Designing a minibinder against a CARD domain-containing protein from Obtectomera

Target sequence: MAMTVDVCACLSQHKSTLLRELCDTNVLDVLVKKGLFSVNDLEVITSASGNEKCNYFIEVVSKQSGVKLQELCAVLNNECPKLAKELMNDRRKYVINGK

Starting binder: SPSPLQDLVLMLLMLGNEIKKEESEFGKMMKKAMEAEDAANSLASRLKEIAKDPKKAKEFINFLKNIAKKSKNKEMFEFAIELFKEFIAQN

The structures here are computed, and every effect on binding is a prediction drawn from them rather than a measurement.

What happens when the binder's first helix takes D7→E and V9→I? Predicted affinity decreases. E7 keeps the salt bridge that D7 makes with target R91, but I9 loses the packing of V9 against target M3, and binder P2 comes away from target Y94. Both mutations are conservative, and either could be responsible. The starting design is kept.

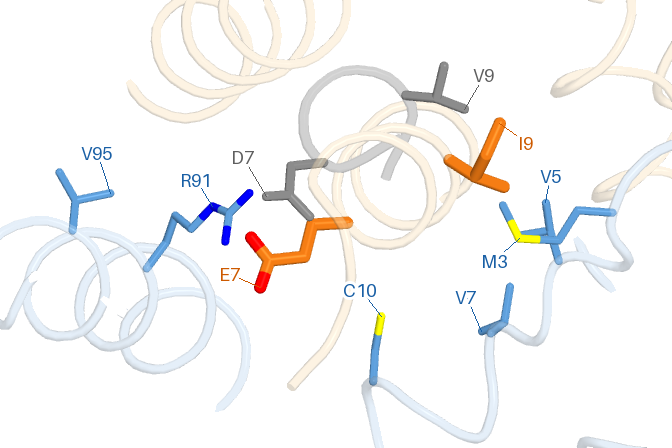
D7→E and V9→I, with old side chains in gray, new ones in orange and target residues, including M3 and R91, in blue. These views use one predicted model apiece and draw its polar contacts as dashes; the description keeps to bonds found in a majority of the models.

What does M29→E do in the binder's second helix? The mutant ranks better and becomes the best design so far. Neither methionine nor glutamate makes a lasting contact with the target here, so the contacts do not explain the gain.

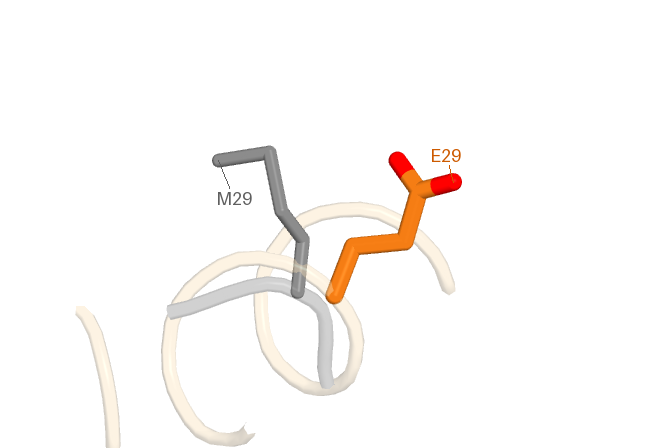
M29→E, with the old binder laid onto the new pose and no target residue near enough to draw.

With E29 in place, how does the binder respond to A40→K in helix 3 and F79→W in helix 5? It ranks far worse. Before the change, A40 rests against target V5, and F79 against target M88, R91 and R92; afterward, the binder cannot be placed with confidence. Both new side chains are larger, so crowding at either site is plausible.

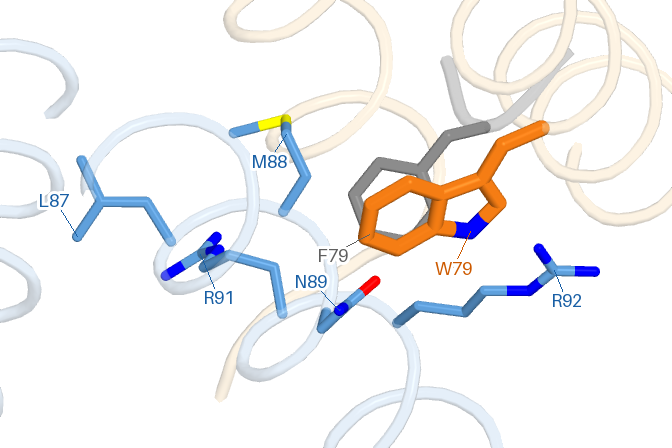
F79→W beside target L87, M88, R91 and R92.

What about G16→N in helix 1 together with E86→I in helix 5? The modelled interaction gets weaker. Where G16 only grazes target Q70, N16 packs against it and hydrogen-bonds to its backbone. However, binder L13 and N17 lose their own hydrogen bonds to Q70, and L13 leaves target L69. I86 also gives up the salt bridge from E86 to target R91, merely brushing target V95. New packing by binder V9 and M11 apparently does not make up the difference.

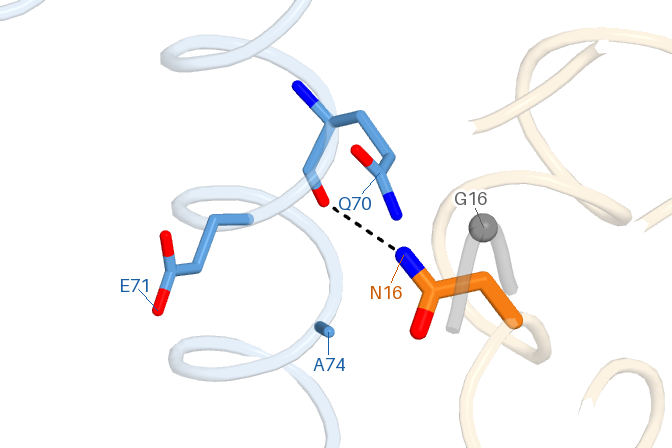
G16→N with target Q70, E71 and A74.

How does F79→D fare on its own? Predicted affinity decreases sharply. Aspartate forms a salt bridge with target R92, but the ring's packing against target M88 and R91 disappears. The binder shifts, bringing its L10 and M11 onto target M88 and taking its E75 off. A charge pair seems a poor substitute for a broad nonpolar surface lying against methionine and the long stems of arginines.

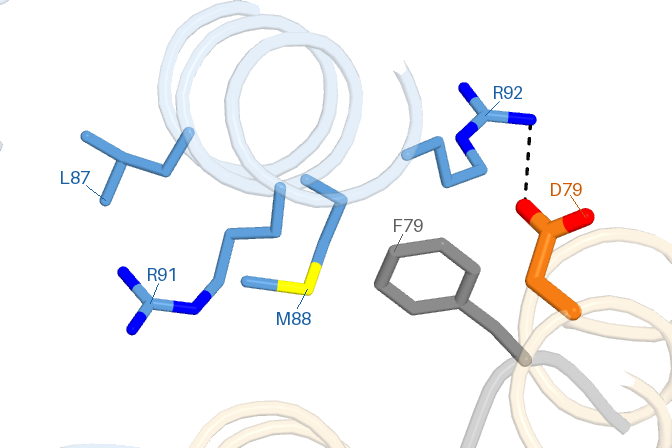
F79→D among target L87, M88, R91 and R92.

What follows from G16→A in helix 1 and E75→R in helix 5? The calculation strongly disfavors the pair and finds no reliable bound arrangement. E75 had packed against target M88 and formed a salt bridge with target R92, which an arginine might repel. Alanine also adds a methyl group near target Q70, and the two effects cannot be separated.

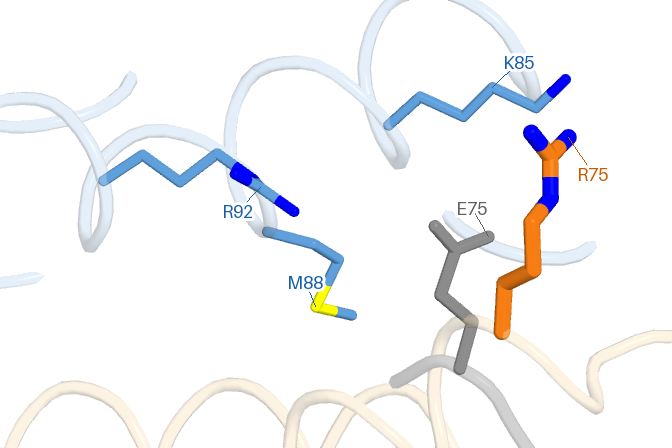
E75→R near target K85, M88 and R92.

Suppose helix 1 takes Q6→S, D7→M and K20→I at once: what changes? Predicted affinity increases greatly, and all three mutations join E29 in the best design so far. M7 trades the salt bridge with target R91 for packing against target C10 and L87. S6 hydrogen-bonds to the backbone of target D6, whereas Q6 reached that of T4, and I20 drops the hydrogen bond from K20 to target Q70. Binder P2 also settles against target C10 and Q13, and binder M11 against target L87. Covering the nonpolar patch at C10 and L87 is a plausible source of the gain, though no single mutation can be credited.

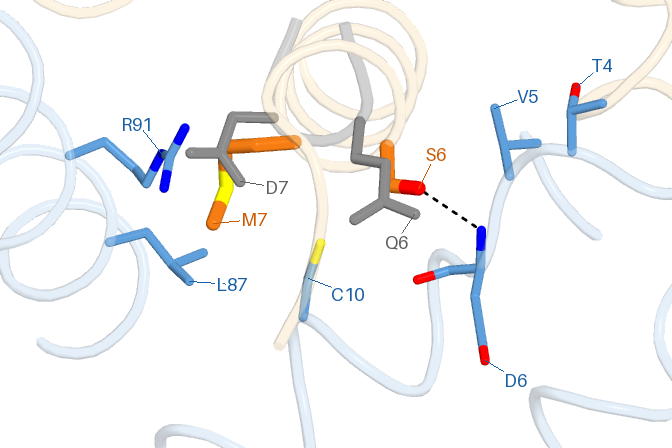
Q6→S and D7→M with target T4, D6, C10, L87 and R91.

What is the effect of L13→Q and G16→Q in helix 1, plus M34→L in helix 2? This mutant ranks far worse, and its position on the target is uncertain. In the best design so far, L13 lies against target L69, Q70 and C73, while M34 packs against Q70 and G16 just reaches it. All three mutations therefore alter one patch, where added polarity, bulk or branching could spoil the fit.

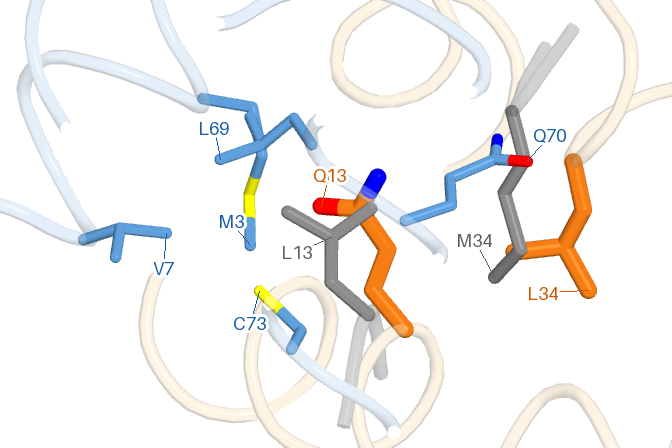
L13→Q and M34→L around target L69, Q70 and C73.

Does A36→S, in the loop after the binder's second helix, make a difference? Predicted affinity is essentially unchanged, so A36 stays. Both residues make the same backbone-to-backbone hydrogen bond with target G66, an interaction that does not directly involve the side chain.

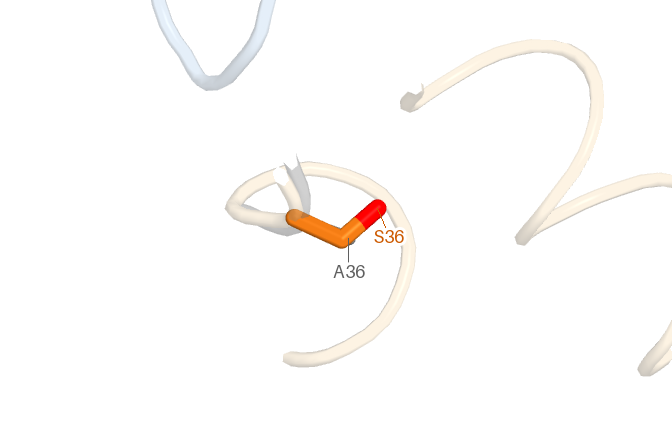
A36→S, with no target residue within drawing distance.

How do G16→S in helix 1 and A40→Y and A44→Y in helix 3 work together? They are expected to hurt badly, and no trustworthy complex emerges. A44 had packed against target V5, with A40 lightly touching target V5, V7 and L69, so there may be too little room for the tyrosine rings. Serine could contribute too: every mutant replacing binder G16 has ranked worse, though always with other mutations present.

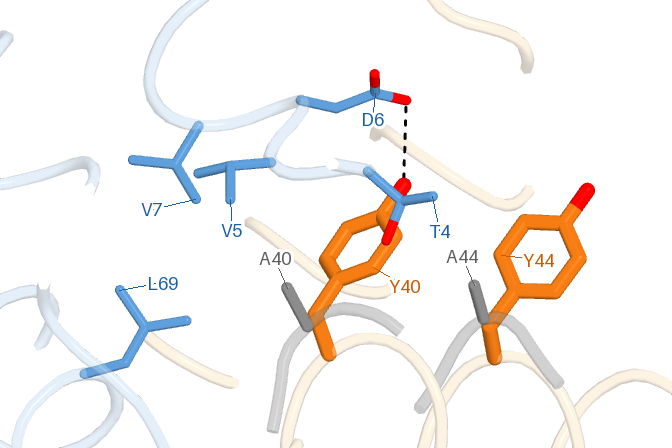
A40→Y and A44→Y beside target V5, V7 and L69.

And if A44→L in helix 3 is paired with E82→K in helix 5? The ranking stays about level, and neither mutation is kept. L44 exchanges packing against target V5 for a glancing contact with target M3, while binder position 82 skims target V95 with either charge. Binder L5 also leaves target V5, and binder M14 and M76 leave target A84, suggesting that these contacts are dispensable.

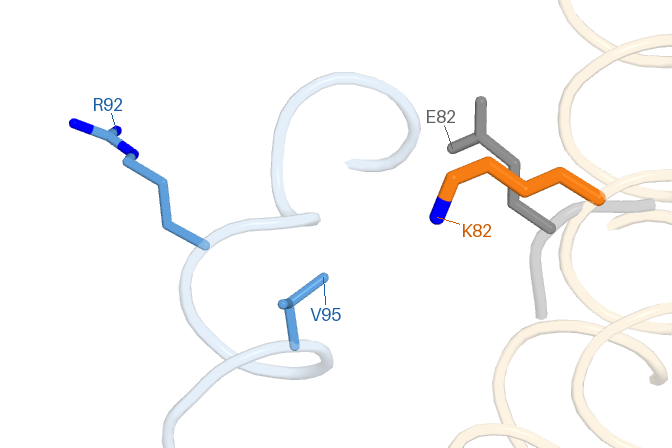
E82→K with target R92 and V95.

What comes of A39→G in the binder's third helix? The modelled interaction is about as strong as before, and A39 is retained. Either residue only brushes target G66, so the methyl group appears to add little. Small contact changes elsewhere, including binder K48 meeting target M3, bring no clear net benefit.

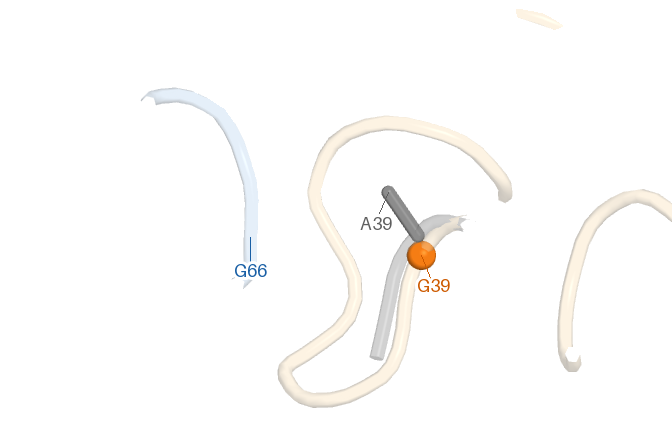
A39→G next to target G66.

Where does S6→R in helix 1 leave the design? The modelled interaction gets much weaker. Arginine makes a salt bridge with target D6 and packs against target M3, but serine's hydrogen bond to the D6 backbone is gone. Binder P2 also loses target C10 and Q13, and binder L5 loses target V5. The long side chain may keep the start of the binder from seating closely.

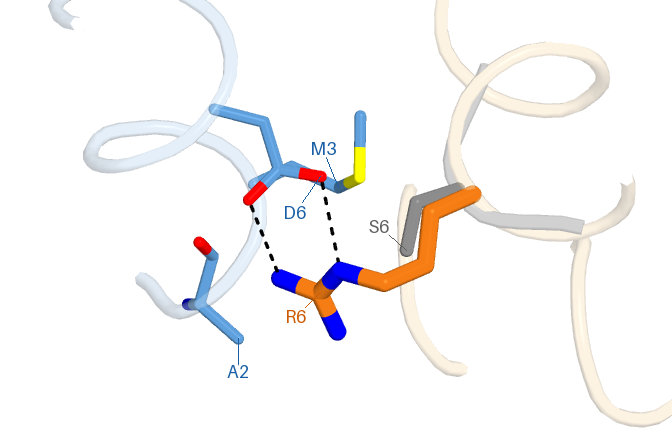
S6→R near target A2, M3 and D6, with the old binder laid onto the new pose.

What do M7→K and M11→N in helix 1 do alongside N41→D in helix 3? Predicted affinity decreases steeply. K7 leaves target C10 and L87 for a salt bridge with target D90, close to the like charge of target K93. N11 loses the contact of M11 with target L87. D41 gives up a hydrogen bond to the backbone of target T4 and only grazes target M1 and M3. Uncovering the nonpolar patch probably matters, although each mutation's share is unknown.

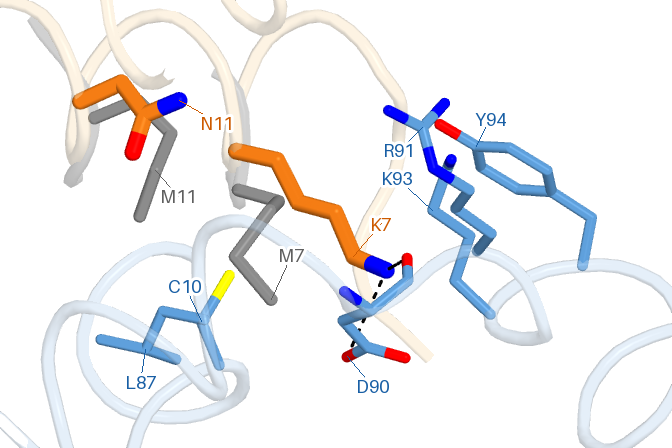
M7→K and M11→N with target C10, L87, D90 and K93.

How is M14→Q, alone in helix 1, received? It is heavily disfavored by the calculation, leaving no dependable placement for the binder. M14 had nestled among target C73, N77, A84 and L87. Glutamine is similar in length, so the likely problem is polarity: its amide is costly to bury in a largely nonpolar site.

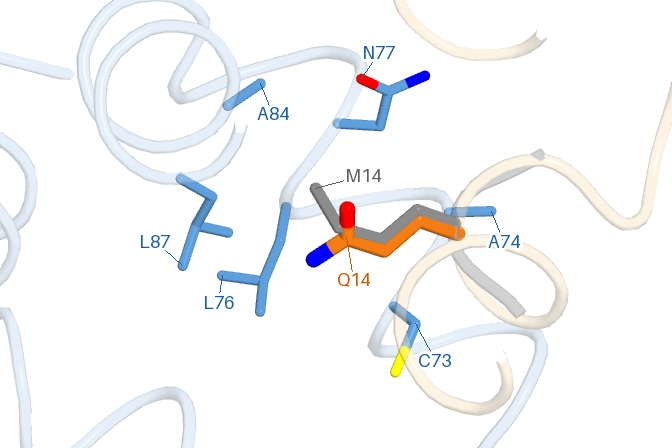
M14→Q among target C73, N77, A84 and L87, with the mutant laid onto the earlier design's pose.

What results from P4→I and N17→D, both in helix 1? Predicted affinity increases, and both mutations are kept. I4 packs against target Y94, which proline scarcely reached, while D17 preserves the hydrogen bond to target Q70. Binder M7 gains contact with target D90 and binder K48 with target M3, although binder M14 and M76 leave target A84. Better packing against the tyrosine is a reasonable explanation, but neither mutation is tested alone.

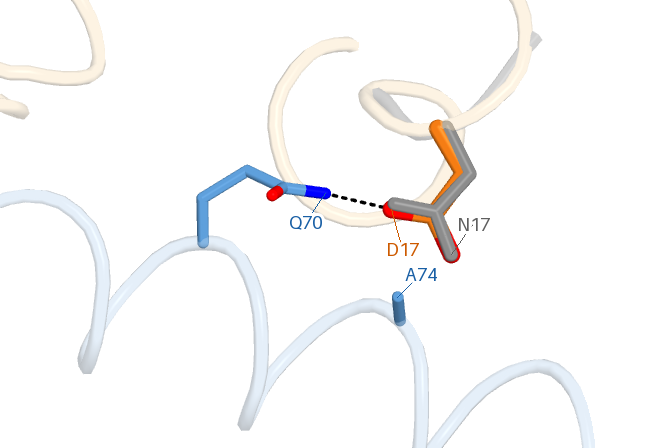
N17→D beside target Q70 and A74.

The best design overall carries P4→I, Q6→S, D7→M, N17→D, K20→I and M29→E. It ranks far better than the start, and its interface is predicted with confidence.

Final binder: SPSILSMLVLMLLMLGDEIIKEESEFGKEMKKAMEAEDAANSLASRLKEIAKDPKKAKEFINFLKNIAKKSKNKEMFEFAIELFKEFIAQN

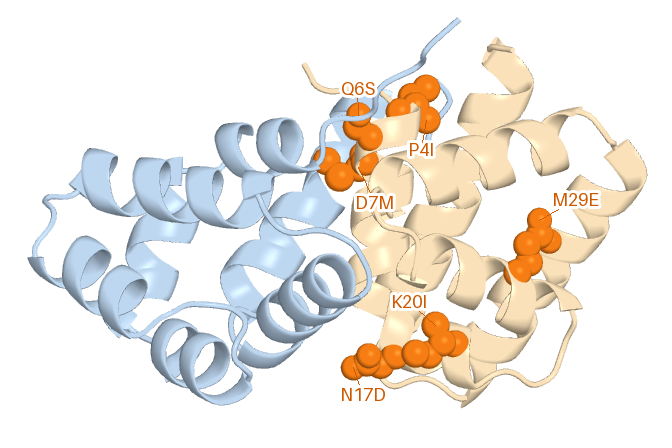
The whole final complex, with the target in pale blue, the binder in pale orange and side chains that differ from the start as orange spheres.

For this target, the predictions favor a nonpolar face on the binder's first helix: I4 against target Y94, M7 and L10 against C10 and L87, M11 against L87, L13 against L69, Q70 and C73, and M14 against C73, L76, N77 and L87. Binder F79 extends that surface onto target M88 and R91. Single mutations support nonpolar side chains at binder positions 14 and 79, and serine over arginine at position 6; the other preferences rest on combined mutations or modelled contacts.

Around this core, the favored design uses short polar side chains, with S6 and N41 bonding to the target backbone and D17 to target Q70, while the loop backbone at A36 and E37 meets target G66. The predictions argue against putting polar groups into the core or trading close packing for a salt bridge. More tentatively, they favor keeping binder G16 and A40 small and avoiding a positive charge at binder position 75.